# Edits to a nanobody modelled against a MarR family regulator

## The starting design

The starting design is a 113-residue nanobody (VHH), modelled against a mostly helical surface of a MarR family winged helix-turn-helix transcriptional regulator from Bacteroidales. All structures and binding effects described here are inferred by computation, and none has been observed experimentally.

Target sequence: MDNEMISKMGFMMEQALGSMTSLLAAGFKAQGIDLPHSQYAVLRLLYTCNEPLTQIKIAEILKKDASAIKRTVDILERKGLVERKALNGRTNCVICTDKAFALKDAVTATANETLQMIFCDFTNEELKDFANILNRISESKNG

Starting nanobody sequence: DVQLQASGGGSVQAGGSLRLSCVASQNWSRFFAMGWYRQVPGSQRERVALIGNIPHIIAGSVEGRFTISRDNAKNSIYLQMNNLKPEDSAVYYCRAFSFSSYWGQGTQVTVSS

A model of the two together, with the target as the first chain:
Amino acid sequence: MDNEMISKMGFMMEQALGSMTSLLAAGFKAQGIDLPHSQYAVLRLLYTCNEPLTQIKIAEILKKDASAIKRTVDILERKGLVERKALNGRTNCVICTDKAFALKDAVTATANETLQMIFCDFTNEELKDFANILNRISESKNG
Amino acid sequence: DVQLQASGGGSVQAGGSLRLSCVASQNWSRFFAMGWYRQVPGSQRERVALIGNIPHIIAGSVEGRFTISRDNAKNSIYLQMNNLKPEDSAVYYCRAFSFSSYWGQGTQVTVSS
């Protein structure tokens, strides 16, 4: 086990994520889509999730604090991309509007192309191993 | 079935410029990206730049000095290399990506101090 490499892993992951999010945002901007990464992250989740999501659940899934998600949802609502609907008498869920669904194909295609370009140098085996490592890290909990 | 012909390499003094060209034998619509890689003897090929339909990527080591572009009508990509440094000396390869990937034969760039 290379202790030097392990001691740098957290920084390396931050740098890689920063590069990926910057490239995604640049791709959206090139298509005339104003979608900073925090907003894209929420929309991507709403596009792909089959169940209604509250802001708290969105924050849990994205591993962000609830106030950051609230601010992002407020912005998306002002853009007409999401709305809040009652799930029950005290709780609202966040859903995509028709305007957000009209953007879905363009947002998804741009993101997929950008990610293909980021990952095109790796073999399928490398990507499977990487995905497995990321999943195992994400399953770690504070005990 | 896909042939990539790279050209434009050569020798230049540090601070100089070169423009690499790569012509594909197939229409651009066959590829989601094309790009430039470089290799010094004893090292693996490293990515220098990629260009897709929408985004492009440039390596940090050449950011601000190299620019990738494309001409769809000529099925070509270009690498404009400005302010060249001796560490840019390498064989430069064109690559295209579709279901699989294809390599060109490479063109030598030599930058003398």

Numbering is sequential along each chain and follows no antibody scheme. The binder's CDR2 lies across two helical segments of the target, with L50, N53, I54, P55 and I57 facing the stretches from L23 to Q31 and from E113 to I118. F32 in CDR1 touches target Q116 and C120, and F97 in CDR3 also meets C120. The target's loop residue D121 forms salt bridges with framework R47 and CDR3 R95, and a hydrogen bond with framework Y37.

Each variant is built on the running best and compared with it.

## Variant 1: L50Y

Binder L50, in CDR2, rests against target M117 and is replaced by tyrosine. Predicted affinity annotation (L50Y): a large decline from the running best.

The variant cannot be placed reliably on the target, so no new contacts can be assigned. Leucine is a good nonpolar partner for methionine, and a longer, rigid ring with a hydroxyl may not fit the same space. L50 stays.

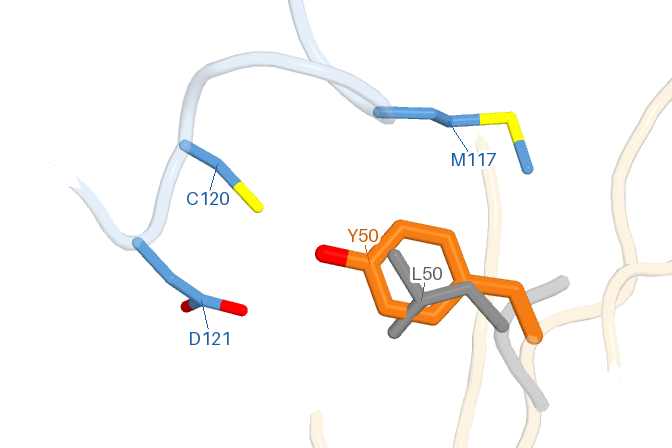
Binder edit L50Y near target M117, C120 and D121, with the old side chain gray, the new one orange and target residues blue. Throughout, dashed lines are the polar contacts of just the one model drawn; the text counts only contacts that most of the models share.

## Variant 2: I51V

The next CDR2 residue, I51, only grazes target M117 and is shortened to valine. Under I51V, the predicted affinity stays about where it was.

Valine makes the same marginal contact, so the missing carbon probably contributes little to the interface. The edit is not carried forward.

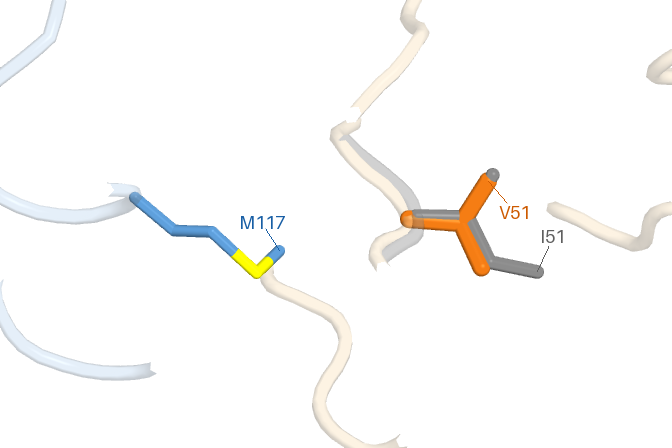
Binder edit I51V beside target M117.

## Variant 3: I54Y

Binder I54, in CDR2, touches target G27 and Q31, and its backbone hydrogen-bonds to E113. The I54Y variant is predicted to leave the binder about as able to bind the target as before.

Tyrosine lies against A30 and Q31, giving up G27 and the backbone bond. Binder N53 gains contact and a hydrogen bond with E113, while F32 trades C120 for M117. These gains and losses may roughly cancel, and I54 is retained.

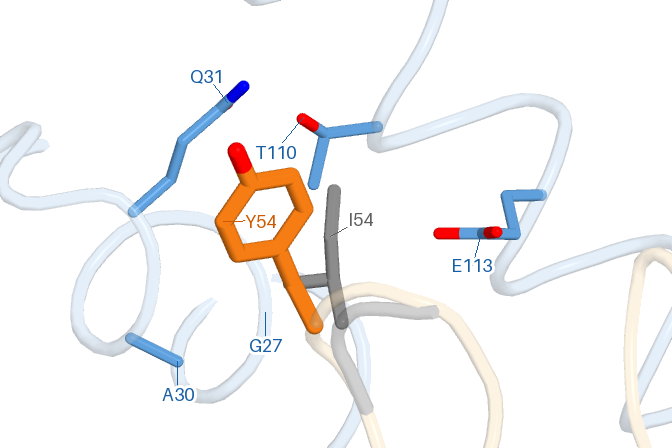
Binder edit I54Y with target G27, A30, Q31, T110 and E113.

## Variant 4: P55A

Binder P55, in CDR2, sits against target E113, T114 and M117 and becomes alanine. P55A appears beneficial to predicted binding, and the variant becomes the running best.

The proline's packing is lost, but the backbone at 55 now hydrogen-bonds to E113, and neighbouring I54 gains contact with T110 and E113. Proline has no amide hydrogen and restricts backbone geometry. Removing it plausibly supplies a donor for the glutamate and lets the loop settle against the helix.

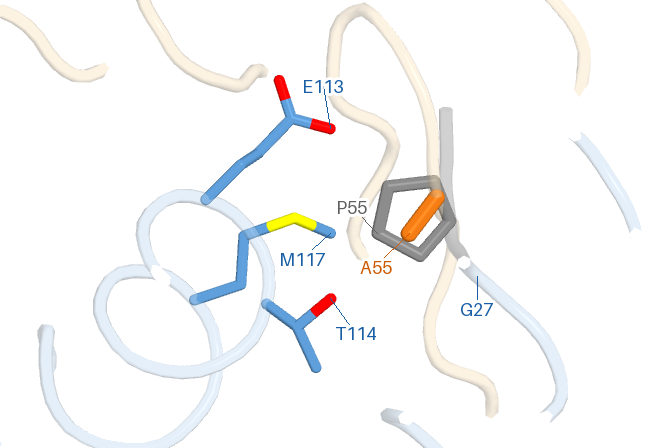
Binder edit P55A with target G27, E113, T114 and M117.

## Variant 5: A33F and N53K

Binder A33, in CDR1, touches target M117 and becomes phenylalanine. N53, in CDR2, bonds to E113 through its backbone and becomes lysine. Predicted affinity annotation (A33F with N53K): improvement over the running best. Both edits are carried forward.

F33 spans Q116, M117 and C120, while F32 lets go of Q116 and I57 of I118. K53 keeps the backbone bond and shows no salt bridge. An aromatic ring suits the sulfur-containing side chains of methionine and cysteine, and lysine might benefit from the nearby negative charge, but neither edit can be credited separately.

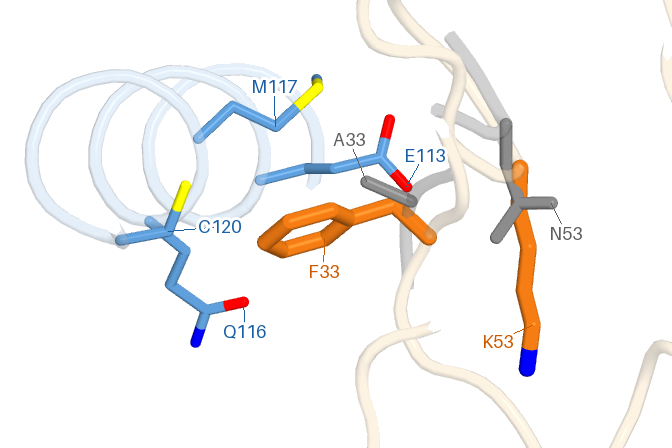
Binder edits A33F and N53K with target E113, Q116, M117 and C120.

## Variant 6: F33L and I54L

Both binder residues become leucine. F33 covers target Q116, M117 and C120. In the running best, I54 touches Q31, A109, T110 and E113, with backbone hydrogen bonds to Q31 and E113. Under the paired edits, the predicted affinity moves downward.

Each leucine keeps its predecessor's partners, and F32 regains Q116. The contacts do not explain the decline, and this variant alone cannot assign it to either edit. The pair is set aside.

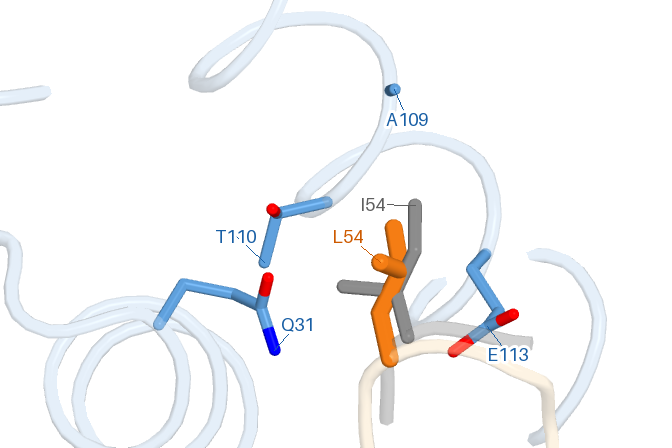
The binder's I54L edit with target Q31, A109, T110 and E113.

## Variant 7: F33Y and I57V

Binder F33, against target Q116, M117 and C120, gains a hydroxyl. I57, in CDR2 against L23 and M117, loses a carbon. The F33Y and I57V variant is predicted to leave the binder less able to bind the target.

Both new residues touch the same partners as before. The hydroxyl could be awkward on a largely nonpolar patch, or valine could fill its space less well, but these possibilities are not separated. Neither edit is kept.

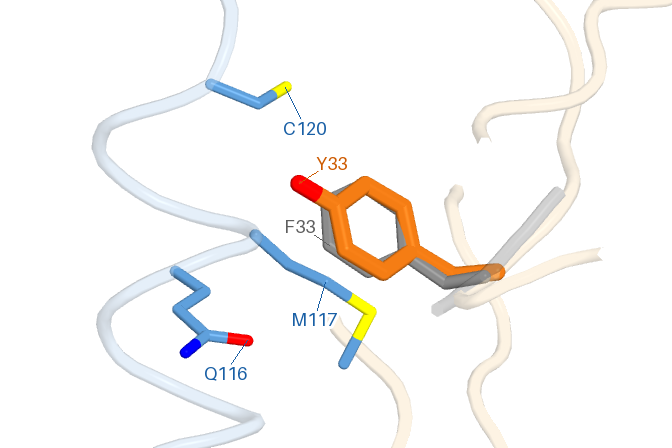
The binder's F33Y edit with target Q116, M117 and C120.

## Variant 8: I54Y and A55F

Aromatic residues replace binder I54, which touches target Q31, A109, T110 and E113, and A55, whose backbone bonds to E113. Together the edits appear roughly inconsequential for predicted binding.

Y54 preserves the isoleucine's contacts and backbone bonds. F55 keeps the bond to E113 and reaches L23, A26, G27 and T114, while I57 loses L23. The ring may partly take over surface that I57 already covered, so broader contact need not bring a net gain. The running best is unchanged.

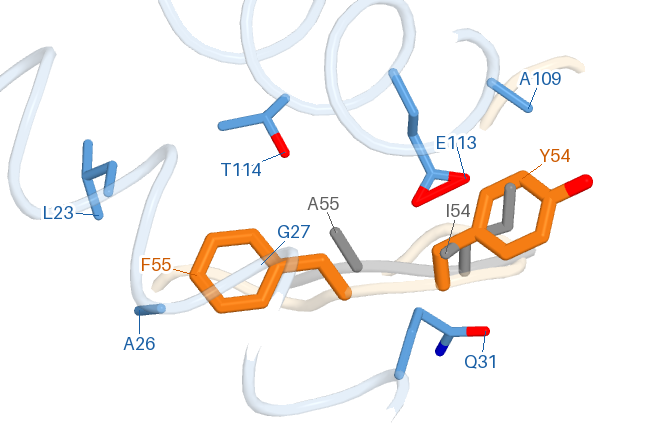
Binder edits I54Y and A55F with target L23, A26, G27, Q31, A109, E113 and T114.

## Variant 9: R95Y

Binder R95, in CDR3, forms a salt bridge with target D121 and is changed to tyrosine. Predicted affinity annotation (R95Y): decline from the running best.

Y95 leans on C120, and the salt bridge is gone. The new packing apparently does not repay the loss of a positive charge beside the aspartate. R95 stays.

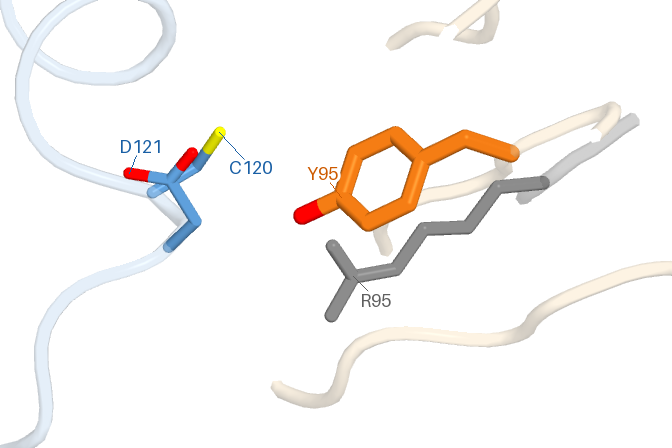
Binder edit R95Y with target C120 and D121.

## Variant 10: G52K

Binder G52, in CDR2, lies at the edge of contact with target E113 and M117 and becomes lysine. Under G52K, the predicted affinity falls sharply.

No dependable bound arrangement emerges. Although lysine could in principle pair with E113, there may be no room for a side chain here, or the loop may need a backbone shape that glycine adopts most easily. G52 is retained.

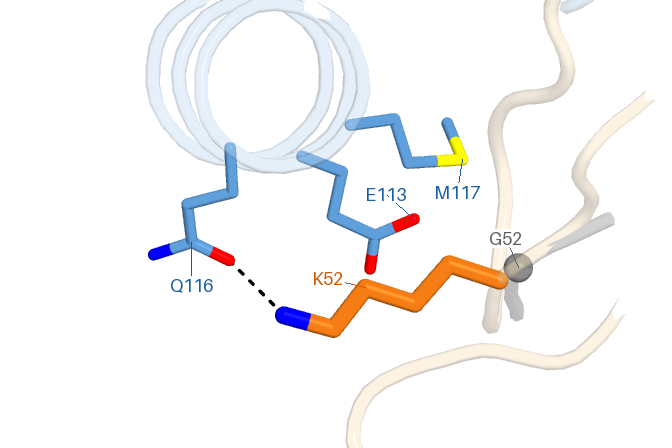
Binder edit G52K near target E113, Q116 and M117.

## Variant 11: F33V

Valine replaces binder F33, which spans target Q116, M117 and C120. The F33V variant is expected to leave the binder less able to bind the target.

V33 reaches only M117, although F32 picks up Q116. The short, branched side chain probably leaves much of the patch uncovered, and the edit is dropped.

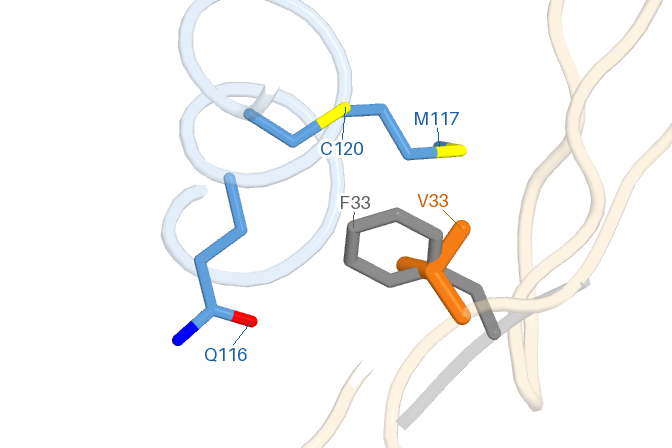
Binder edit F33V with target Q116, M117 and C120.

## Variant 12: F33W

The same binder phenylalanine, over target Q116, M117 and C120, is enlarged to tryptophan. F33W appears strongly detrimental to predicted binding.

W33 touches M117 and C120 but not Q116, and binder F97 loses C120. The larger ring system may crowd the place where CDR1 and CDR3 converge on the target, so extra aromatic surface is no help. F33 stays.

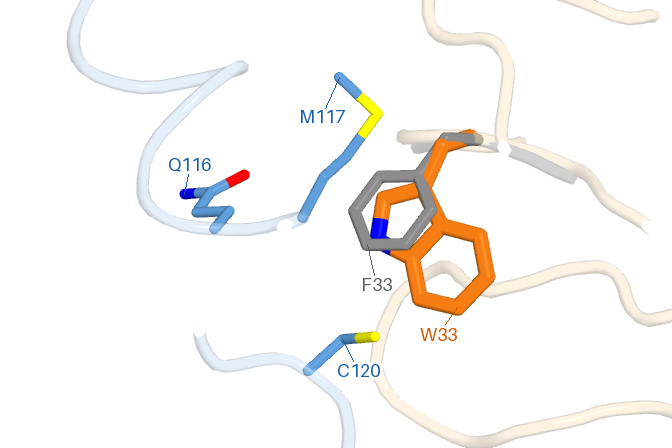
Binder edit F33W with target Q116, M117 and C120.

## Variant 13: F33L

Leucine now replaces binder F33, against target Q116, M117 and C120, with no accompanying edit. Predicted affinity annotation (F33L): decline from the running best.

L33 keeps the same partners, while F32 gains Q116 and I57 loses L23. Leucine may reach the patch without covering it as closely as a flat ring does. This edit could by itself account for the decline in variant 6, and it is not kept.

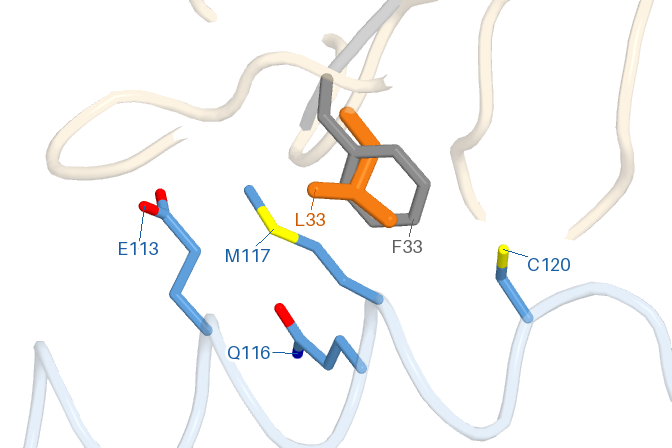
Binder edit F33L with target E113, Q116, M117 and C120.

## Variant 14: R95T

Threonine replaces binder R95, the CDR3 salt-bridge partner of target D121. Under R95T, the predicted affinity moves downward.

T95 makes no persistent contact with the target. A small polar residue and a large aromatic one have now both fallen short, which points to arginine's charge and reach as the useful properties. R95 is retained.

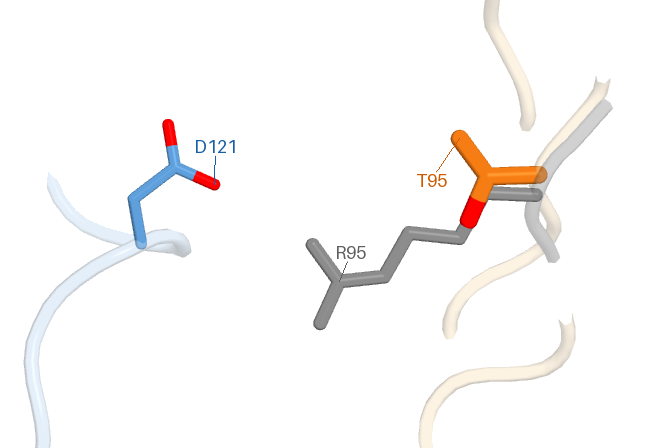
Binder edit R95T beside target D121.

## Variant 15: F33M

Binder F33, lying on target Q116, M117 and C120, becomes methionine. The F33M variant is predicted to leave the binder less able to bind the target.

M33 holds M117 and C120 but misses Q116. Hydrophobic character alone seems insufficient, since a flexible chain offers less flat surface than a ring and is costlier to fix in place. The edit is set aside.

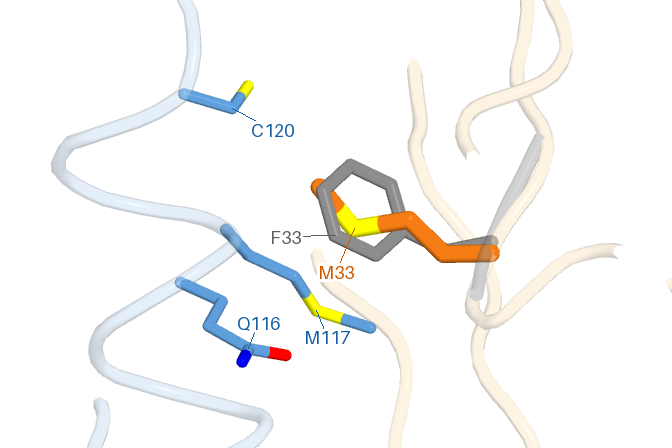
Binder edit F33M with target Q116, M117 and C120.

## Variant 16: G52D

Binder G52, only lightly in touch with target E113 and M117, becomes aspartate. G52D appears strongly detrimental to predicted binding.

As with lysine, the complex cannot be modelled with confidence. Repulsion from E113 might contribute, but similar results with opposite charges suggest a shared problem of space or backbone shape. G52 stays.

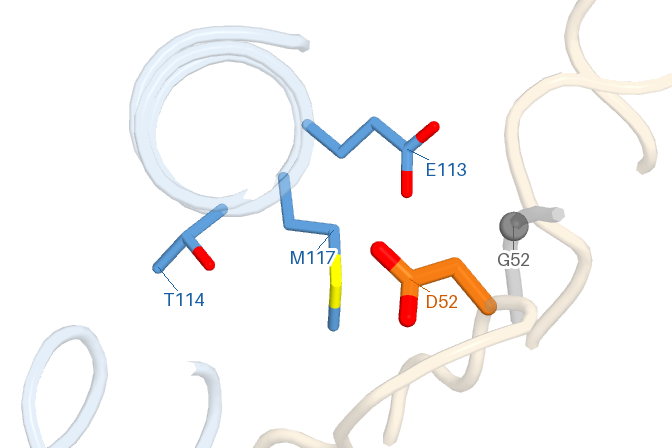
Binder edit G52D near target E113, T114 and M117.

## Variant 17: I54L

Leucine alone replaces binder I54, which touches target Q31, A109, T110 and E113 and makes backbone bonds to Q31 and E113. Predicted affinity annotation (I54L): improvement over the running best. The edit is adopted.

L54 has the same partners and bonds, so the contacts do not explain the gain. Moving the branch point away from the backbone may ease the fit between the helices. In variant 6, any such benefit was evidently masked by F33L.

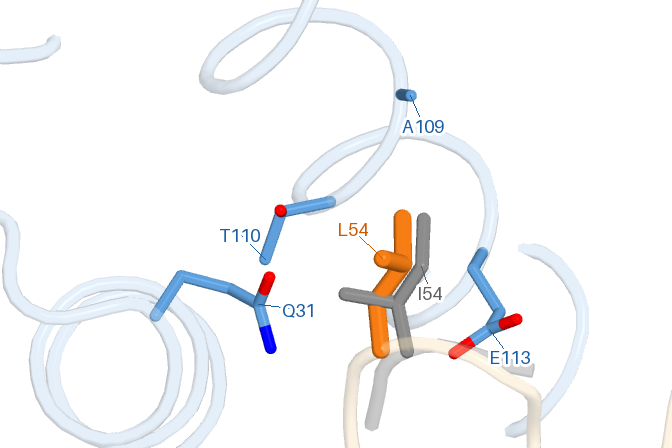
Binder edit I54L with target Q31, A109, T110 and E113.

## The final design

The overall best is variant 17, which carries A33F, N53K, I54L and P55A. It is predicted to bind far better than the starting design, although confidence in its modelled interface is only moderate.

Final nanobody sequence: DVQLQASGGGSVQAGGSLRLSCVASQNWSRFFFMGWYRQVPGSQRERVALIGKLAHIIAGSVEGRFTISRDNAKNSIYLQMNNLKPEDSAVYYCRAFSFSSYWGQGTQVTVSS

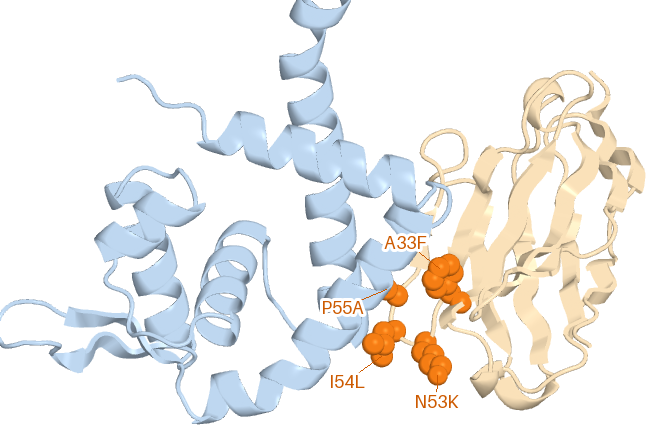
The whole final complex, with the target pale blue, the binder pale orange and side chains that differ from the start as orange spheres.

## What this target wants from a binder

The predictions favor close nonpolar packing around target M117 and C120, supplied by binder F33, L50, I57 and F97. Position 33 does best with phenylalanine: valine, leucine and methionine are predicted to bind less well, and tryptophan much less well. Tyrosine at 33 and valine at 57 were unfavorable together but were not tested apart.

At target E113, the models favor hydrogen bonds from the backbone of binder residues 53 to 55. Alanine is preferred to proline at 55, and leucine to isoleucine at 54, while aromatics at these positions bring no clear gain. The separate value of K53 is unknown.

At target D121, the predictions favor keeping the salt bridge from R95, alongside the unedited R47 and Y37. Besides tryptophan at 33, the changes most to be avoided are tyrosine at 50 and a charged side chain in place of G52, a residue that seems to matter despite making so little contact.